# Reading an antibody interface, mutation by mutation

A phenylalanine sits on a helix near the end of the target, a sequence from a haemolysin-type calcium binding-related domain-containing protein of a Pseudomonadota bacterium. Around its ring gather the loops of an antibody Fv.

Target sequence: MSCCIPNKILQLVERNLPLSVGWRSIDQVFFDATVDPAGITVTMTGSDLVISYGTSDQLTIENWTDADYRIEQFHFAWDSSTLTDFQMDGLIAP

Starting antibody: VH: EVQLVESGGGLVKPGGSLKLSCAASGFTYDYPFESWVRQTPEKRLEWVAMIHTLNGGTYYPDSVKGRFTISRDNAKNTLYLQMSSLRSEDTAMYYCARQLQYNAFHYWGQGTLVTVSA VL: DIQMTQSPASQSASLGESVTITCLASQTISSWLAWYQQKPGKSPQLLIYAADKLADGVPSRFSGSGSGTKFSFKISSLQAEDFVSYYCQQDSSVPLTFGGGTKLEIK

Predicted starting complex, target first:
Amino acid sequence: MSCCIPNKILQLVERNLPLSVGWRSIDQVFFDATVDPAGITVTMTGSDLVISYGTSDQLTIENWTDADYRIEQFHFAWDSSTLTDFQMDGLIAP
Amino acid sequence: EVQLVESGGGLVKPGGSLKLSCAASGFTYDYPFESWVRQTPEKRLEWVAMIHTLNGGTYYPDSVKGRFTISRDNAKNTLYLQMSSLRSEDTAMYYCARQLQYNAFHYWGQGTLVTVSA
Amino acid sequence: DIQMTQSPASQSASLGESVTITCLASQTISSWLAWYQQKPGKSPQLLIYAADKLADGVPSRFSGSGSGTKFSFKISSLQAEDFVSYYCQQDSSVPLTFGGGTKLEIK
């Protein structure tokens, strides 16, 4: 596997972009059933979004402040729910 | 301490245009979203525009899409609502508001009245 | 679009009583629901966000509960200043939508 999928994450889905675009990003994350969406912590470090979803489990999304780098959907097998990037912004700790 | 102050409301004929302003002061950190919310004479609340302060994305309900434009001047810390093709149903008190935890409207201005009447 | 059905539209009560206001969402909004108070001639003020979290400075006699599609807002031990209007609002998805409001009147 050329890129390690983080612990407790089942799948990362890349944005489907035309071949003429030299940039690719992740637009969906699928967490496994051990991750309760009510138990995550969301913070910003500079322009990066940091999601803590377990004792030592953390996902950093670089350049969250740029619309082209945002992950649009976060799926939780825990309860079959989905958080959008709009909702994720609302979870950022002050 | 924190303050949002709307201005630019008034009486306008149907089909006319008006630009609202919301000056902000006393805020010490960035908010991901800033919005305009209106209240009709029947006291119904309706969200009418939102801007993402970091990436500039804009959002509108179908009732105003294509007629209203939200924008922001970062240097002046001022939010704008450009309204065009105004209709009588756009008559309302217009509030600017800032979202924080869970995208709820944690801060509201005092409002500026827009009356659209022949 | 998510419709919010708020009931009742008006409610009478006496000082010291408790009242409960209900909002129903047309689709699940998980816990992404806020409650606002609006005094006559003033802008709305946030009381509760995330269905059950009190905003800063809000007295503990205000509470919220619910998740999914059915939400309740309760005022325990009503005080004179509480006889004003209340609105629910979903902030789960765009377009953001409000309930029709509840006017609370002193008996």
């Amino acid at each position: 596997m050329s890129c390690c999928i983080p612990n407790k994450i089942l799948q990362l889905v890349e944005r489907n972009l035309p071949l003429s675009v030299g940039w690719r990003s992740i637009d969906q994350v699928f967490f496994d059933a051990t991750v309760d969406p009510a138990g995550i912590t969301v913070t910003m470090t500079g322009s990066d979004l940091v999601i803590s979803y377990g004792t030592s489990d953390q996902l950093t999304i670089e350049n969250w402040t740029d619309a082209d780098y945002r992950i649009e959907q976060f799926h939780f097998a825990w309860d079959s729910s989905t958080l959008t990037d709009f909702q994720m912004d609302g979870l950022i700790a002050p | 301490e924190v303050q949002l102050v709307e201005s630019g409301g008034g009486l306008v004929k149907p089909g006319g245009s008006l630009k609202l302003s919301c000056a902000a002061s006393g805020f010490t950190y960035d908010y991901p979203f800033e919005s305009w919310v209106r209240q009709t004479p029947e006291k119904r609340l309706e969200w009418v525009a939102m801007i993402h302060t970091l990436n500039g994305g804009t959002y509108y309900p179908d009732s105003v899409k294509g007629r209203f434009t939200i924008s922001r001047d970062n240097a002046k810390n001022t939010l704008y609502l450009q309204m065009s093709s105004l209709r009588s149903e756009d008559t309302a008190m217009y509030y600017c508001a800032r979202q924080l935890q869970y995208n709820a409207f944690h801060y509201w201005g005092q409002g500026t009245l827009v009356t659209v009447s022949a | 679009d998510i419709q919010m059905t708020q009931s009742p539209a008006s409610q009478s009560a006496s000082l010291g009583e408790s009242v409960t206001i209900t909002c129903l969402a047309s689709q699940t909004i998980s816990s992404w629901l806020a409650w606002y108070q609006q005094k006559p001639g003033k802008s709305p003020q946030l009381l509760i966000y995330a269905a059950d979290k009190l905003a800063d400075g809000v007295p503990s006699r205000f509470s919220g509960s619910g998740s999914g599609t059915k939400f309740s807002f309760k005022i325990s031990s009503l005080q004179a200043e509480d006889f004003v209007s209340y609105y629910c609002q979903q902030d789960s998805s765009v377009p953001l939508t409000f309930g029709g409001g509840t006017k609370l009147e002193i008996k």

Every structure and verdict on binding here comes from prediction, not measurement. Numbering runs sequentially along each chain rather than following an antibody scheme.

That phenylalanine, target F86, initially touches heavy-chain F33, M50 and N103 and light-chain L96. Each round mutates the parent, meaning the best design so far.

## Round 1: light-chain S92->N

Light-chain S92, in CDR-L3, hydrogen-bonds to target Q87. What happens when an amide replaces its hydroxyl?

Result: The variant scores level with the parent, which stays. Asparagine also bonds to Q87, so either small polar group seems to serve.

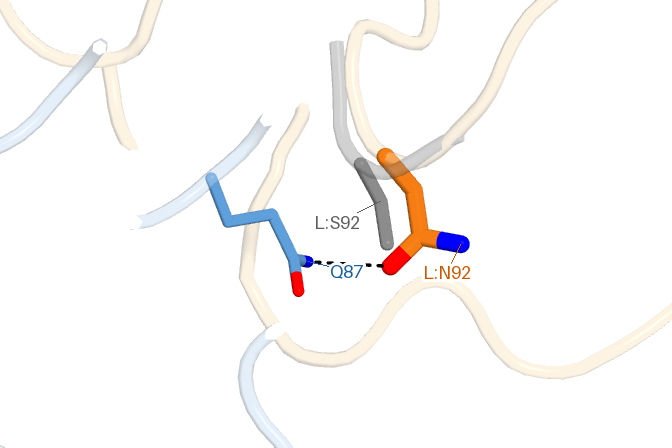
Light-chain S92->N beside target Q87, with the old side chain gray, the new one orange and the target blue. Each close-up shows one of several predicted models, with close polar atoms joined by dashes; the text counts only contacts that most of the models share.

## Round 2: light-chain W32->L

Light-chain W32, in CDR-L1, lies against target L83, Q87 and L91. How does leucine, smaller but still hydrophobic, compare?

Result: It scores far below the parent, and the antibody cannot be placed reliably. The broad indole probably covers this patch as leucine cannot.

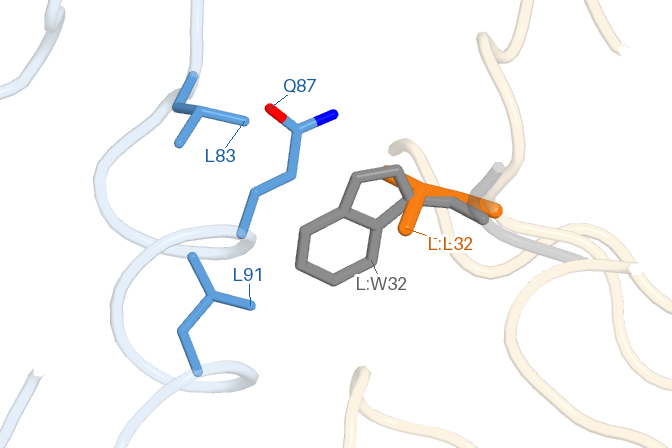
Light-chain W32->L with target L83, Q87 and L91.

## Round 3: heavy-chain F33->M and N103->D

Heavy-chain F33, in CDR-H1, contacts target F86 and D89. Heavy-chain N103, in CDR-H3, touches F86 and hydrogen-bonds to its backbone. What do methionine and aspartate, respectively, do here?

Result: The pair is predicted to destabilize the complex greatly, leaving no trustworthy pose. Losing a ring or bringing negative charge near target D89 could each be responsible.

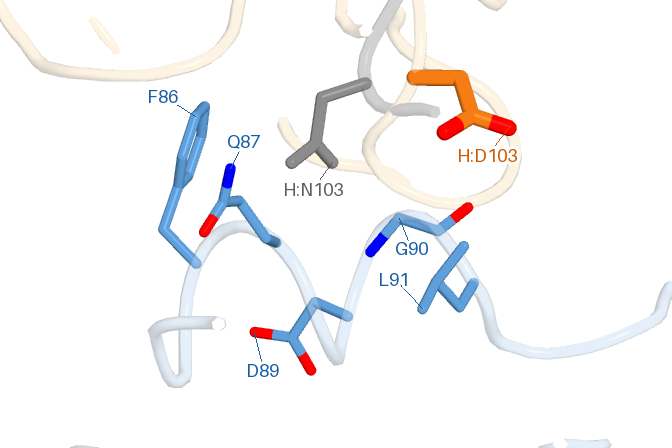
Heavy-chain N103->D overlaid on the parent's pose, near target F86, D89 and G90.

## Round 4: heavy-chain F33->L and Y102->Q

Heavy-chain Y102, in CDR-H3, rests on target L91 and shares a backbone hydrogen bond with G90. What if it becomes glutamine while leucine replaces heavy-chain F33 against target F86 and D89?

Result: This variant badly underperforms in silico, and its placement is uncertain. Two aromatic surfaces disappear together, so neither loss can be singled out.

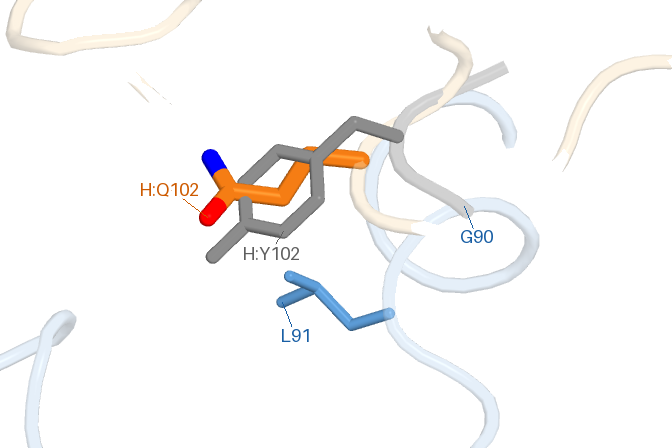
Heavy-chain Y102->Q with target G90 and L91.

## Round 5: heavy-chain L54->P and light-chain L96->E

Heavy-chain L54, in CDR-H2, touches target T65, and light-chain L96, in CDR-L3, touches target F86. How do proline at the first and glutamate at the second fare?

Result: Binding is predicted to be far weaker, with no dependable pose. Burying a charge against F86 may be costly, or proline may distort its loop.

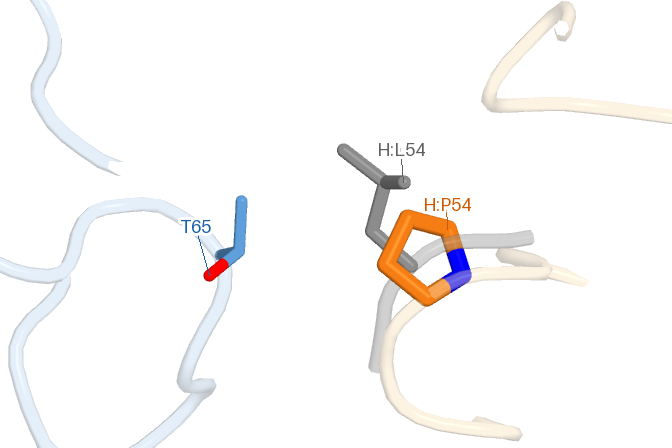
Heavy-chain L54->P overlaid on the parent's pose, beside target T65.

## Round 6: heavy-chain H52->Y and N103->Q

Heavy-chain H52, in CDR-H2, hydrogen-bonds to target R70 and D89, while heavy-chain N103 bonds to the target F86 backbone. What follows when both stay polar but grow longer?

Result: The design falls far below the parent in silico and has no clear docking arrangement. Longer side chains may overshoot their partners at either position.

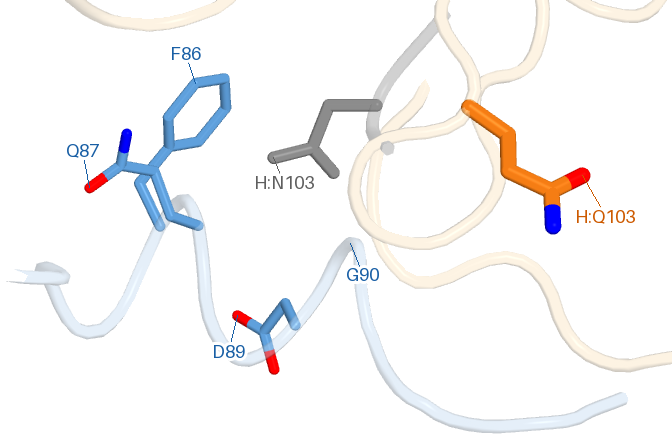
Heavy-chain N103->Q overlaid on the parent's pose, near target F86, Q87, D89 and G90.

## Round 7: heavy-chain F33->Y

The parent is still the starting design, with heavy-chain F33 against target F86 and D89. What does adding a hydroxyl to its ring do?

Result: The variant is predicted to bind far more tightly and becomes the parent. Y33 keeps both contacts and adds a hydrogen bond to D89, although heavy-chain Q101 eases away from target P94. The gain likely comes from giving the carboxylate a donor while preserving aromatic packing.

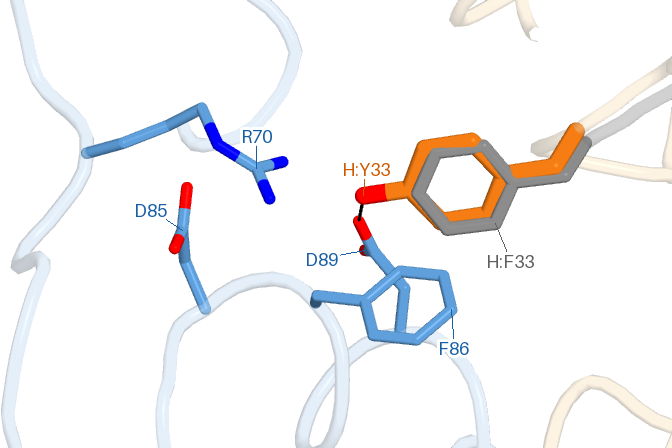
Heavy-chain F33->Y among target R70, D85, F86 and D89.

## Round 8: heavy-chain Y33->P

Heavy-chain Y33 now touches target F86 and both touches and bonds to D89. How does proline behave in its place?

Result: Proline scores far below tyrosine, so Y33 stays. P33 makes no lasting target contact, and neighboring heavy-chain P32 loses D89. Proline presumably lacks the reach, and it has no donor.

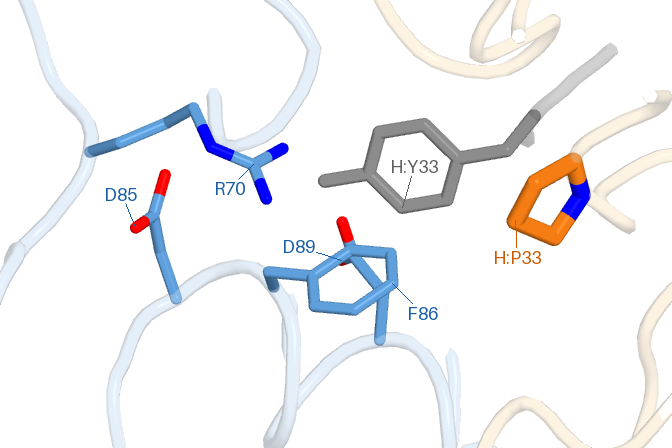
Heavy-chain Y33->P among target R70, D85, F86 and D89.

## Round 9: heavy-chain Y102->L and light-chain D91->W

Heavy-chain Y102 meets target G90 and L91, whereas light-chain D91, in CDR-L3, only grazes target F86. What comes of shrinking the first to leucine and enlarging the second to tryptophan?

Result: Together they are predicted to destabilize the complex severely, and its geometry is unresolved. Leucine may cover L91 less well, or tryptophan may crowd F86.

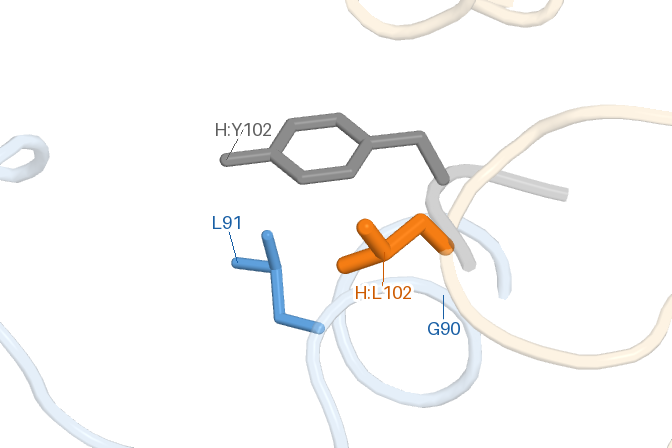
Heavy-chain Y102->L overlaid on the parent's pose, with target G90 and L91.

## Round 10: heavy-chain Q101->R

Heavy-chain Q101, in CDR-H3, brushes target G90 and P94. Does a positively charged arginine change anything?

Result: Predicted binding is about the same, and the parent stays. Arginine skims the same residues, while light-chain V94 gains contact with target F86. The charge apparently finds no partner.

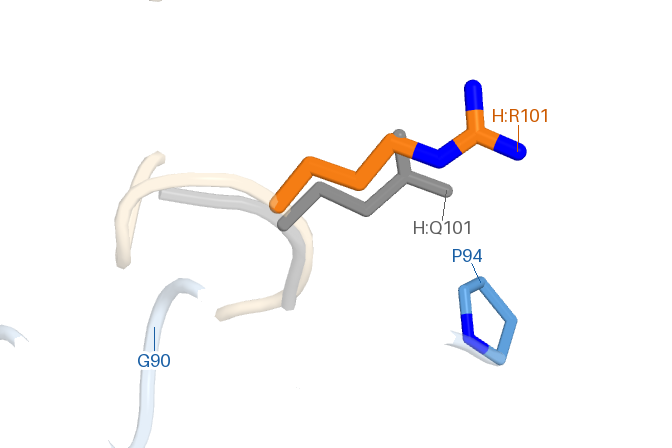
Heavy-chain Q101->R with target G90 and P94.

## Round 11: heavy-chain L54->D and light-chain S92->L

Heavy-chain L54 touches target T65, and light-chain S92 now bonds to target Q87 through both backbone and side chain. What if the first turns acidic and the second hydrophobic?

Result: The variant underperforms the parent in silico. D54 still touches T65, but light-chain L92 rests against Q87 without hydrogen bonds. Their loss is a plausible cause, though this pair alone cannot establish it.

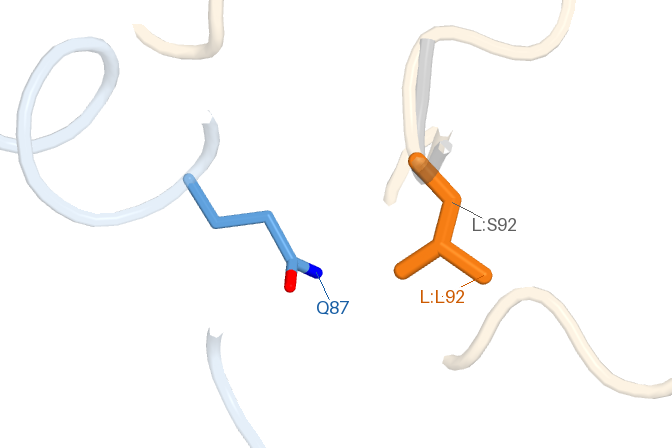
Light-chain S92->L beside target Q87.

## Round 12: heavy-chain N103->F and light-chain D91->T

Heavy-chain N103 bonds to the backbone of target F86, a residue light-chain D91 scarcely reaches. How do phenylalanine and threonine, respectively, compare?

Result: The design is predicted to bind much more weakly. F103 touches target F86, D89 and G90 without the backbone bond, and T91 has no persistent contact. Heavy-chain Q101 gains target L91, A93 and P94, but heavy-chain P32 loses D89, heavy-chain H52 loses R70 and light-chain L96 loses F86. New peripheral contacts apparently cannot repay central losses.

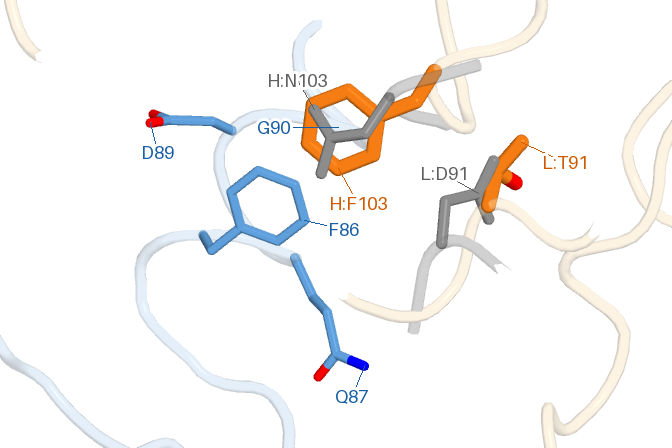
Heavy-chain N103->F and light-chain D91->T with target F86, Q87, D89 and G90.

## Round 13: heavy-chain N103->Y

Heavy-chain N103 holds its short amide against target F86. What does tyrosine, which offers both a ring and a hydrogen-bonding group, do there?

Result: This single mutation scores far below the parent and yields no credible pose. The position probably needs a compact donor, consistent with the earlier aspartate, glutamine and phenylalanine variants.

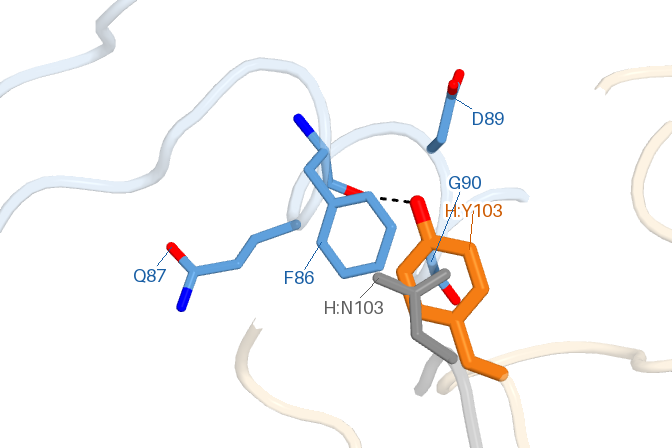
Heavy-chain N103->Y with target F86, Q87, D89 and G90.

## Round 14: heavy-chain L54->D

Heavy-chain L54 leans on target T65. What does aspartate do here on its own?

Result: It roughly matches the parent in silico and is not kept. D54 retains T65, heavy-chain Y31 gains bonds to the backbone of target D89 and G90, and heavy-chain Q101 reaches target P94. This tolerance points to light-chain S92->L as the likely liability in round 11.

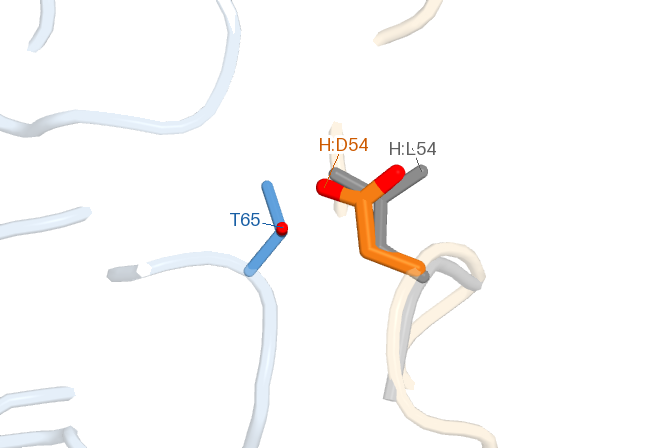
Heavy-chain L54->D beside target T65.

## Round 15: heavy-chain N55->Y

Heavy-chain N55, in CDR-H2, sits against A67 in a target loop. How does a larger, aromatic side chain fare?

Result: The variant scores about even with the parent, which remains. Y55 touches target A67 and R70, and heavy-chain Q101 meets target P94. Extra contact at this edge seems to add little.

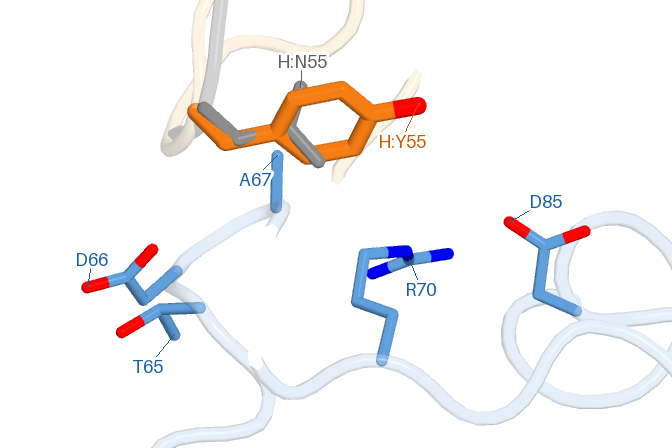
Heavy-chain N55->Y near target T65, A67 and R70.

## Round 16: heavy-chain Y102->I and light-chain W32->S

Both aromatics contact target L91. Heavy-chain Y102 also bonds to the target G90 backbone, and light-chain W32 touches target Q87. What happens with isoleucine and serine in their respective places?

Result: Far weaker binding is predicted, and the pose shifts. I102 touches Q87 and L91 without the G90 bond, while S32 bonds to Q87. Heavy-chain Y33 and H52 find new target backbone bonds, but H52 loses R70, and heavy-chain P32 and L54 lose their contacts. The two large side chains may help hold the antibody's orientation.

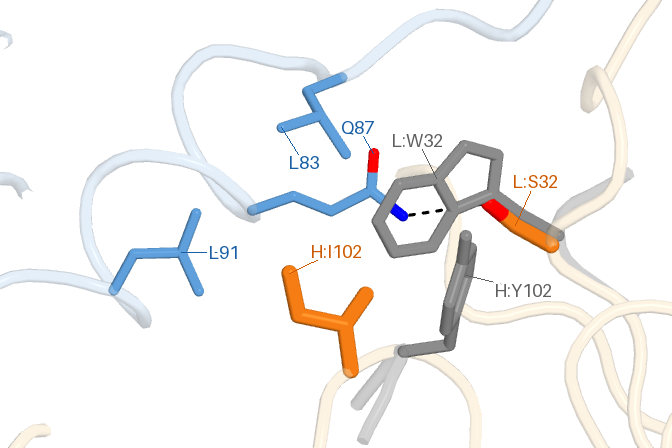
Heavy-chain Y102->I and light-chain W32->S near target L83, Q87 and L91, with the parent overlaid on the variant's pose.

## Round 17: heavy-chain Y31->H and light-chain V94->P

Neither heavy-chain Y31, in CDR-H1, nor light-chain V94, in CDR-L3, touches the target consistently in the parent. What do histidine and proline, respectively, change?

Result: The pair is predicted to stabilize the complex and is carried forward. H31 bonds to the target D89 backbone, and light-chain P94 settles against target F86. Heavy-chain L100 and Q101 also gain contact with the target's own P94. Either mutation, or both, could supply the benefit.

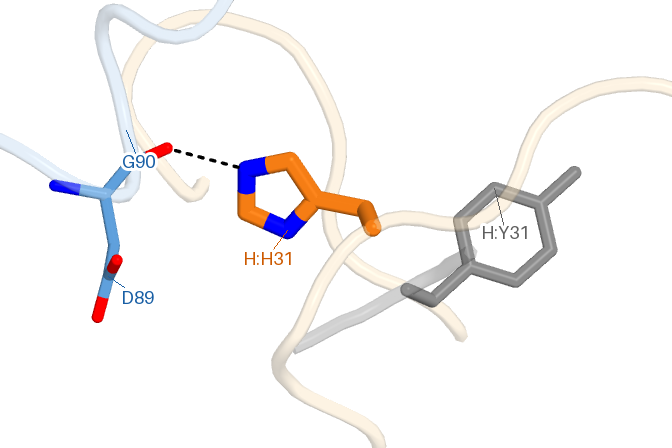
Heavy-chain Y31->H with target D89 and G90.

## What this target wants

The best design overall combines heavy-chain Y31->H and F33->Y with light-chain V94->P. It far outperforms the start in silico, though its interface is modelled with only moderate confidence.

Final antibody: VH: EVQLVESGGGLVKPGGSLKLSCAASGFTYDHPYESWVRQTPEKRLEWVAMIHTLNGGTYYPDSVKGRFTISRDNAKNTLYLQMSSLRSEDTAMYYCARQLQYNAFHYWGQGTLVTVSA VL: DIQMTQSPASQSASLGESVTITCLASQTISSWLAWYQQKPGKSPQLLIYAADKLADGVPSRFSGSGSGTKFSFKISSLQAEDFVSYYCQQDSSPPLTFGGGTKLEIK

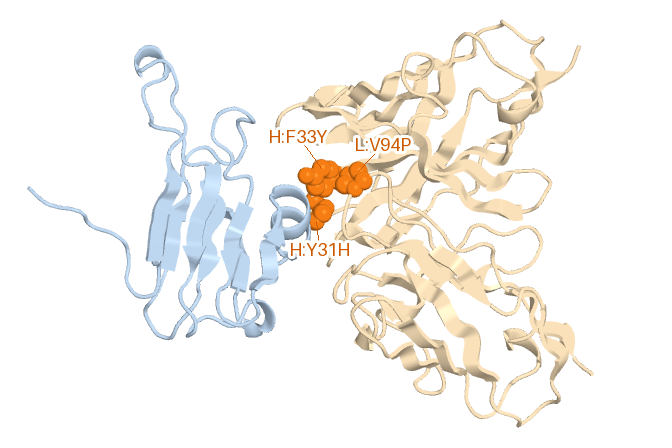
The final complex, with the target pale blue, the antibody pale orange and side chains that differ from the start as orange spheres.

The predictions favor a hydrophobic surround for target F86, supplied by heavy-chain Y33 and M50 and light-chain P94 and L96. Beside it, they favor hydrogen-bonding partners for target D89 and R70. Heavy-chain Y33 and H52 reach both in the final model, while heavy-chain H31 meets the D89 backbone. Tyrosine at heavy-chain 33 serves both the packing and the polar role, and is the clearest single gain.

Along the same helix, the favored residues are a compact asparagine at heavy-chain 103 for the target backbone, large aromatics at light-chain 32 and probably heavy-chain 102 over target L91, and a small polar residue at light-chain 92 for target Q87. Heavy-chain 54, 55 and 101 each tolerate a substitution without clear benefit.

The predictions argue against removing the rings at heavy-chain 33 or light-chain 32, and against enlarging heavy-chain 103. Less directly, paired mutations warn against adding negative charge beside target F86 or taking away the polar partner of target Q87.